Changing a nanobody against a bacterial PIN domain-containing protein

Target, a bacterial PIN domain-containing protein: MFLLDTHTLIWFLDNDSRLPPSTKEQIESAESVFVSIVSLWEIAIKINIGKLTLKTDFQAIEQNLVTQDISILPIDITAIKVYLDLPLHHRDPFDRIIIAQSIDLDLTIVSGDLQFDAYPVTRLWNI

Starting nanobody, numbered sequentially rather than by an antibody scheme: EVQLVESGGGLVQPGRSLTLSCAASGFTFGIIPATWYRQAPGKQRELVAFIFGEIPVYADSVKGRFTISRDNAKNSIYLQMNSLRPEDTALYYCAADVPDPDDDDDYLLYWGQGTQVTVSS

Co-folded model of the target and the binder:
Amino acid sequence: MFLLDTHTLIWFLDNDSRLPPSTKEQIESAESVFVSIVSLWEIAIKINIGKLTLKTDFQAIEQNLVTQDISILPIDITAIKVYLDLPLHHRDPFDRIIIAQSIDLDLTIVSGDLQFDAYPVTRLWNI
Amino acid sequence: EVQLVESGGGLVQPGRSLTLSCAASGFTFGIIPATWYRQAPGKQRELVAFIFGEIPVYADSVKGRFTISRDNAKNSIYLQMNSLRPEDTALYYCAADVPDPDDDDDYLLYWGQGTQVTVSS
């Protein structure tokens, strides 16, 4: 069961070559793929301030996720308890919530960010 | 200097309401995650409510009765507490993960001093 980080989600939706083909194939063949609601929030902020342009219309993202059989994870109290106890500080609060959800739900994070390896998570990134 | 200052606590009767506020100085809340905790005498500190951007999360014991909100114009976080019960009696703390001024890659957890809420008939 996979949890995409924000960059992986963006690259997957845009069919961006920065997402390695082998990793993209694993996402497409996976039984269950999740994204966090905080990734959608981060995307919306970055679009609003002009830091991100998606090929896909933001308002169509939910339908695109349904079409790709990707589920949106809400934040719940158990994930927040994990977030508050994370042993390492991390720069990005969006990433810290995603890490907490991965730990709480025992999901494999799909991310090219090596900093995730400092946490008790399983990370997938096949070049 | 980063400070979080809680206010709005007091003595109230069961079934009444209070609004707690947490004013920040030395940083801007923006979308920074913020948390309300409480600690009753002789008990462990427990999470009450969390807000990240506009996404609220509540402990089961307060869901439907308490509302966390953010007012960036006042650089403040609020906790609206309705239908108060004696078991809500506690010292209520605000906390936030604030970007570390000495390390652009990290966050520091800051706490306020707390505000007392006492619910008694």

All structures and binding outcomes here are computed predictions, not measurements.

1. Q: The binder's G53, in CDR2, only grazes target W41. What does G to D at position 53 do? A: The change is predicted to be harmful, and the starting sequence remains the working design. The mutant has no reliable modelled placement. A likely reason is that a charged carboxylate is poorly suited to the nonpolar surface around target W41.

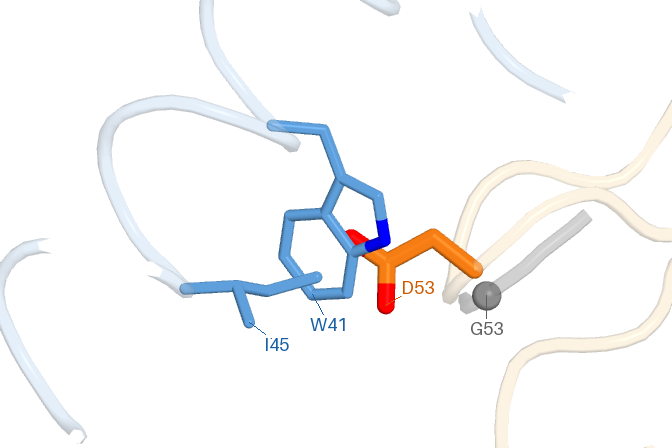
G to D at position 53, overlaid on the earlier pose, with the old residue gray, the new one orange and target W41 and I45 blue. Only one of the repeated predictions is pictured each time, with dashes for its possible hydrogen bonds; the discussion ignores those that don't recur across predictions.

2. Q: In CDR3, the binder's D97 hydrogen-bonds to target Y83. How does D to M at position 97 fare? A: This mutant is inferior by the score and is dropped. Its position on the target is uncertain, but methionine lacks aspartate's oxygens and probably gives up that hydrogen bond.

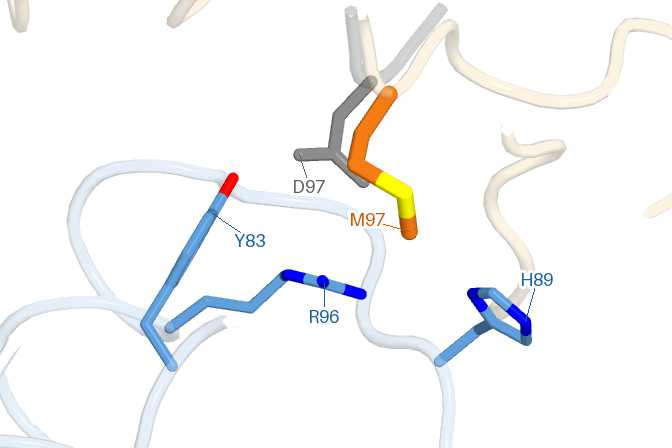
D to M at position 97, overlaid on the earlier pose near target Y83, H89 and R96.

3. Q: The binder's P33, in CDR1, rests on target Y83 and P93, G53 grazes target W41, and the backbone of D104, in CDR3, hydrogen-bonds to target R91. What follows from P to K at position 33, G to K at position 53 and D to L at position 104? A: Together they are predicted to be harmful, and none is kept. No dependable pose emerges. Lysines may sit badly against largely nonpolar surfaces, though no single change can be blamed.

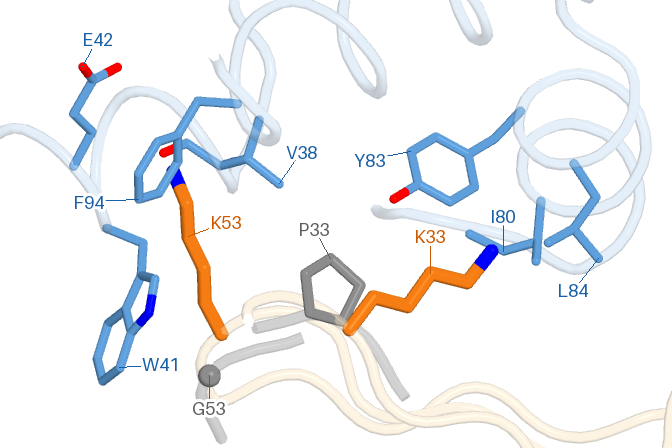
P to K at position 33 and G to K at position 53, overlaid on the earlier pose near target W41, Y83 and F94.

4. Q: The binder's D105, in CDR3, lies against target R91 and forms a salt bridge with it. What about D to L at position 105? A: By the score the mutant is inferior, so the working design stands. It cannot be placed with confidence, plausibly because leucine offers the arginine no opposite charge.

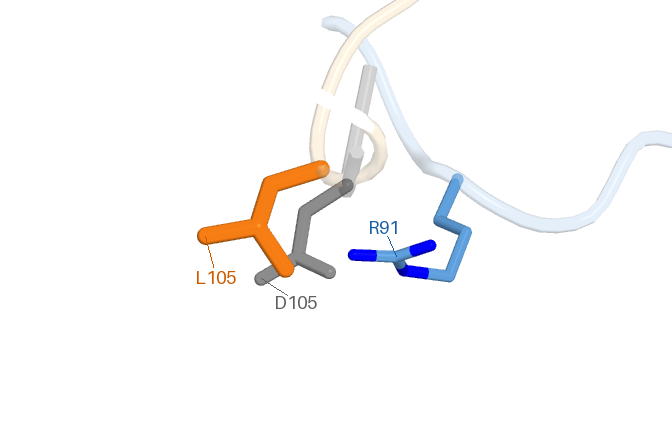
D to L at position 105, overlaid on the earlier pose beside target R91.

5. Q: What happens with D to E at position 97, where the binder's aspartate hydrogen-bonds to target Y83? A: The change is predicted to be helpful, and this mutant becomes the working design. E97 keeps the hydrogen bond, packs against target Y83 and adds a salt bridge to target R96. The extra methylene probably lets the carboxylate reach both partners.

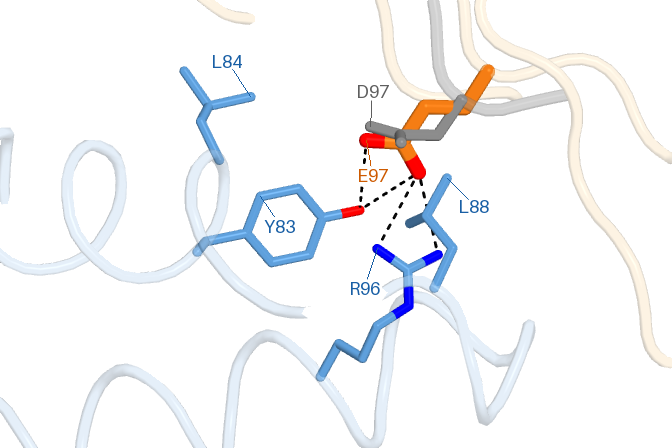
D to E at position 97, with target Y83 and R96.

6. Q: The binder's P33 now rests on target P93, while G53 grazes target W41 and D106, in CDR3, grazes target R91. How do P to V at position 33, G to I at position 53 and D to T at position 106 fare? A: The mutant is superior by the score, and all three carry forward. I53 settles against target W41 and F94, and T106 against target R91, while V33 only brushes target Y83 and P93. Covering aromatic surface with isoleucine may help, but the effects are not separated.

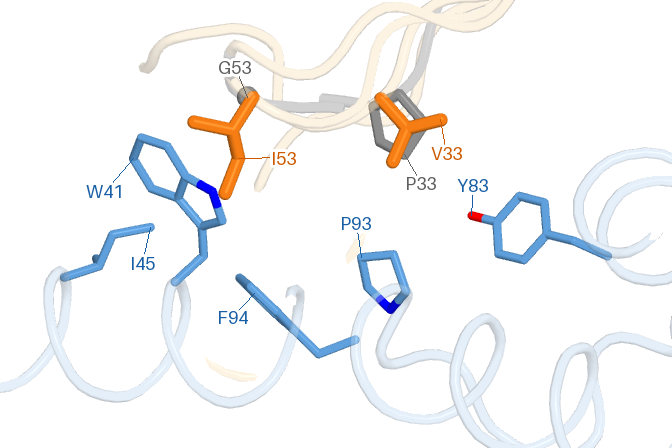
G to I at position 53 and P to V at position 33, with target W41, Y83, P93 and F94.

7. Q: The binder's F52, in CDR2, sits among target V38, I75, P93, F94 and I97, with I53 on target W41 and F94, and T106 on target R91. What comes of F to L at position 52, I to G at position 53 and T to D at position 106? A: The combination is predicted to be very harmful and is discarded. L52 retains only target V38 and F94, and G53 hardly reaches target W41. D106 gains a salt bridge to target R91, which apparently cannot offset the lost nonpolar packing.

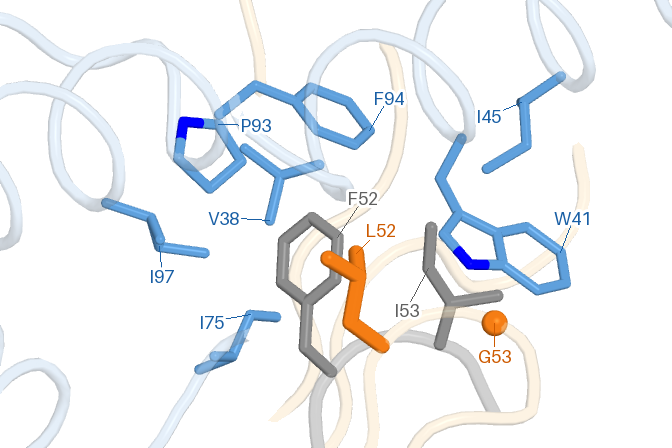
F to L at position 52 and I to G at position 53, with target V38, W41 and F94.

8. Q: The binder's V33 brushes target Y83 and P93. What does V to P at position 33 do? A: The result is superior by the score and becomes the working design. Proline again rests on target P93, and binder E97 regains its packing against target Y83. The rigid ring may hold CDR1 in a fitting shape. The gain in mutant 6 therefore probably comes from position 53, position 106 or both.

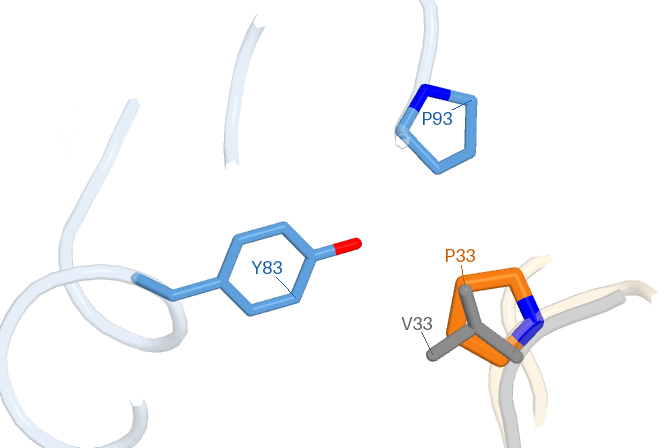
V to P at position 33, with target Y83 and P93.

9. Q: The binder's T35, in CDR1, grazes target L84, E97 bonds to target Y83 and R96, and Y107, in CDR3, leans on target P93. What about T to V at position 35, E to Y at position 97 and Y to W at position 107? A: This mutant is far inferior by the score and is set aside. V35 still just grazes target L84. Y97 touches and hydrogen-bonds to target R96, while W107 meets target R91 and P93 and hydrogen-bonds to that arginine's backbone. Losing glutamate's bonds may outweigh these gains, though this mutant alone cannot show it.

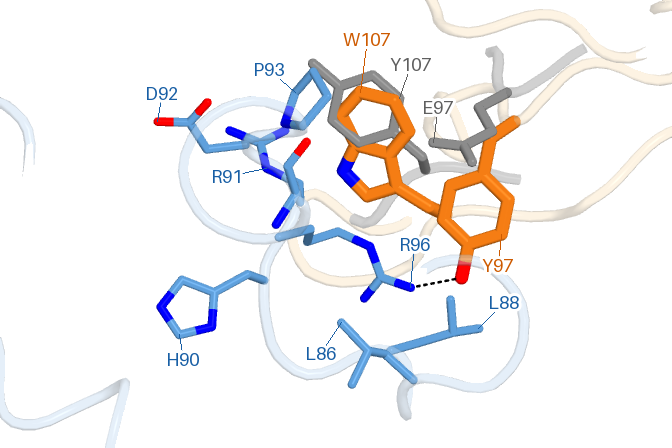
Y to W at position 107 and E to Y at position 97, with target R91, P93 and R96.

10. Q: The binder's P33 contacts target P93, I53 contacts target W41, I45 and F94, and E54, in CDR2, contacts target W41. What follows from P to A at position 33, I to G at position 53 and E to G at position 54? A: These changes are predicted to be strongly harmful, so the working design stays. The pose shifts, leaving A33 in faint contact with target Y83 and both glycines with target W41. Lost packing and floppier loops are plausible shared causes.

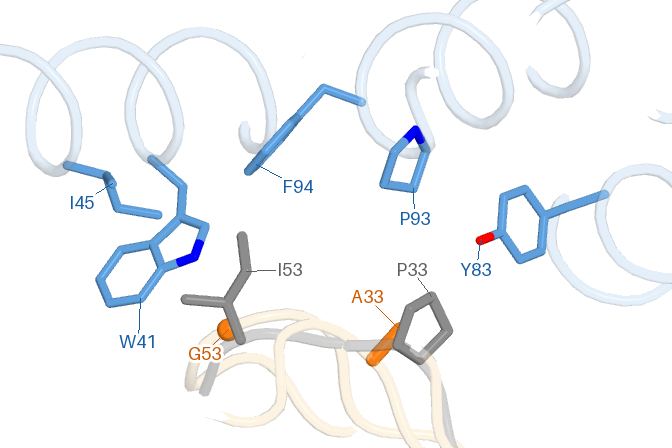
I to G at position 53 and P to A at position 33, with target W41, I45, Y83 and P93.

11. Q: The binder's F52 touches target V38, P93, F94 and I97. How does F to L at position 52 fare alone? A: By the score it is far inferior, and phenylalanine stays. Leucine holds only target V38. Being nonpolar is apparently not enough, and this patch seems to need the broad ring to span it.

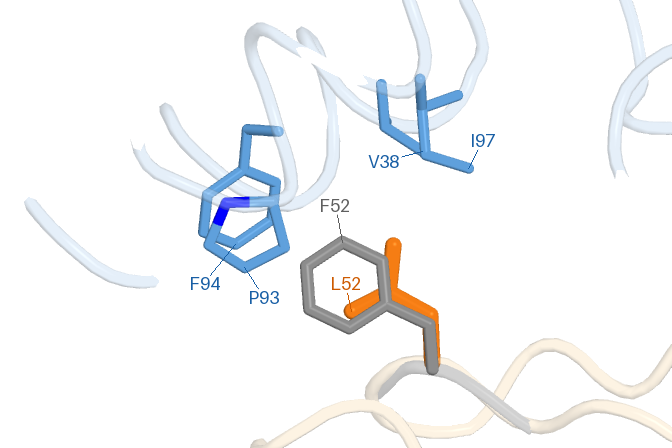
F to L at position 52, with target V38, P93, F94 and I97.

12. Q: The binder's E97 lies against target Y83, hydrogen-bonds to it and pairs with target R96. What does E to Y at position 97 do alone? A: It is predicted to be very harmful and is not kept. Tyrosine lies against target L84 and L88 instead, making neither polar bond. Together with the methionine result, this suggests that a carboxylate matters more here than bulk.

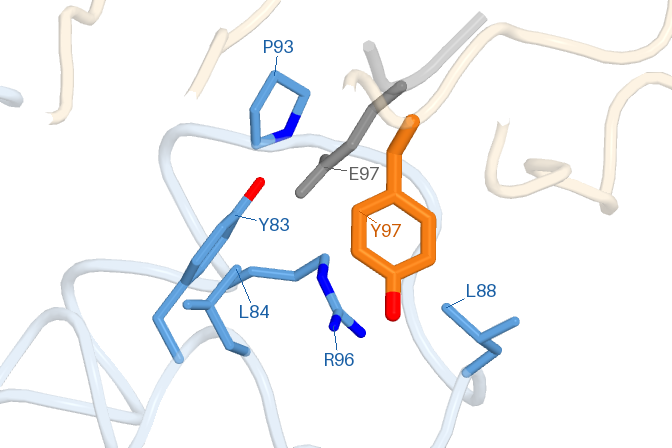
E to Y at position 97, with target Y83, L84, L88 and R96.

13. Q: The binder's F52 covers target V38, P93, F94 and I97, V57 in CDR2 meets target I75, D76, I77 and I80, and E97 bonds to target Y83 and R96. What comes of F to D at position 52, V to R at position 57 and E to S at position 97? A: The mutant is far inferior by the score and is dropped. It has no trustworthy pose. Putting charges on mostly nonpolar patches and removing a salt bridge could each contribute.

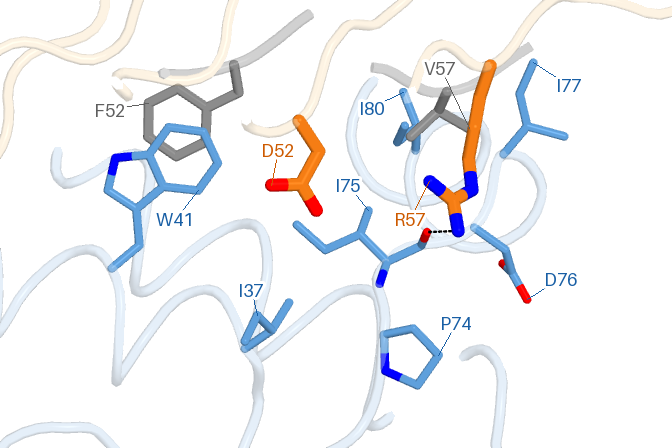
V to R at position 57 and F to D at position 52, overlaid on the earlier pose near target I75, D76, I77 and I80.

14. Q: What happens with P to S at position 33, where the binder's proline rests on target P93? A: The change is predicted to be strongly harmful, so proline remains. Serine only skims target Y83, although binder I32 picks up target P93 and F94. As with valine, the likely cost is the ring's fit and rigidity.

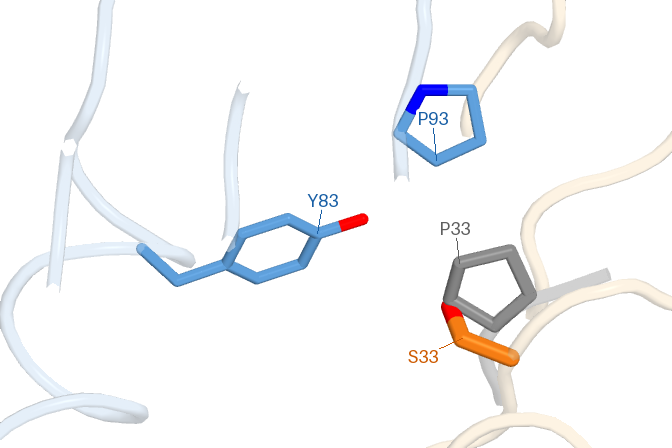
P to S at position 33, with target Y83 and P93.

15. Q: The binder's I55, in CDR2, lies against target W41 and I75. How does I to F at position 55 fare? A: This mutant is inferior by the score, and isoleucine stays. Phenylalanine keeps both partners and adds target I37, so the contacts do not explain the result.

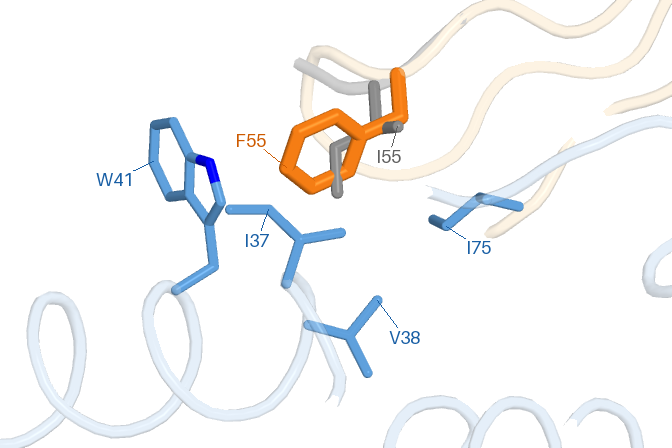
I to F at position 55, with target I37, W41 and I75.

The best design overall is mutant 8, far superior to the start by the score and with a confidently predicted interface. It carries G to I at position 53, D to E at position 97 and D to T at position 106.

Its sequence: EVQLVESGGGLVQPGRSLTLSCAASGFTFGIIPATWYRQAPGKQRELVAFIFIEIPVYADSVKGRFTISRDNAKNSIYLQMNSLRPEDTALYYCAAEVPDPDDDDTYLLYWGQGTQVTVSS

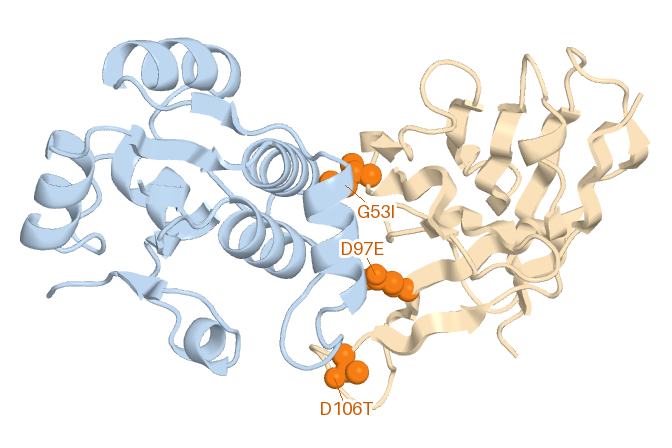
The final complex, with the target pale blue, the binder pale orange and the side chains that differ from the start as orange spheres.

The predictions favor a binder whose CDR2 covers the target's nonpolar face. That means an aromatic F52 across target V38, P93, F94 and I97, and probably an aliphatic I53 on target W41, I45 and F94, though its benefit is never separated from that of binder T106. The binder's L47, F50, I55, V57 and Y107 extend the modelled packing, and a rigid proline at position 33 suits target P93.

Among polar contacts, they favor glutamate at binder position 97, reaching target Y83 and R96. Aspartate is preferred to leucine at position 105 in the starting design, although in the final one it rests on target H90 instead of pairing with target R91. They argue against adding charge beside the nonpolar patches, shrinking binder F52, replacing binder P33, removing the carboxylate at position 97 or enlarging binder I55 to phenylalanine.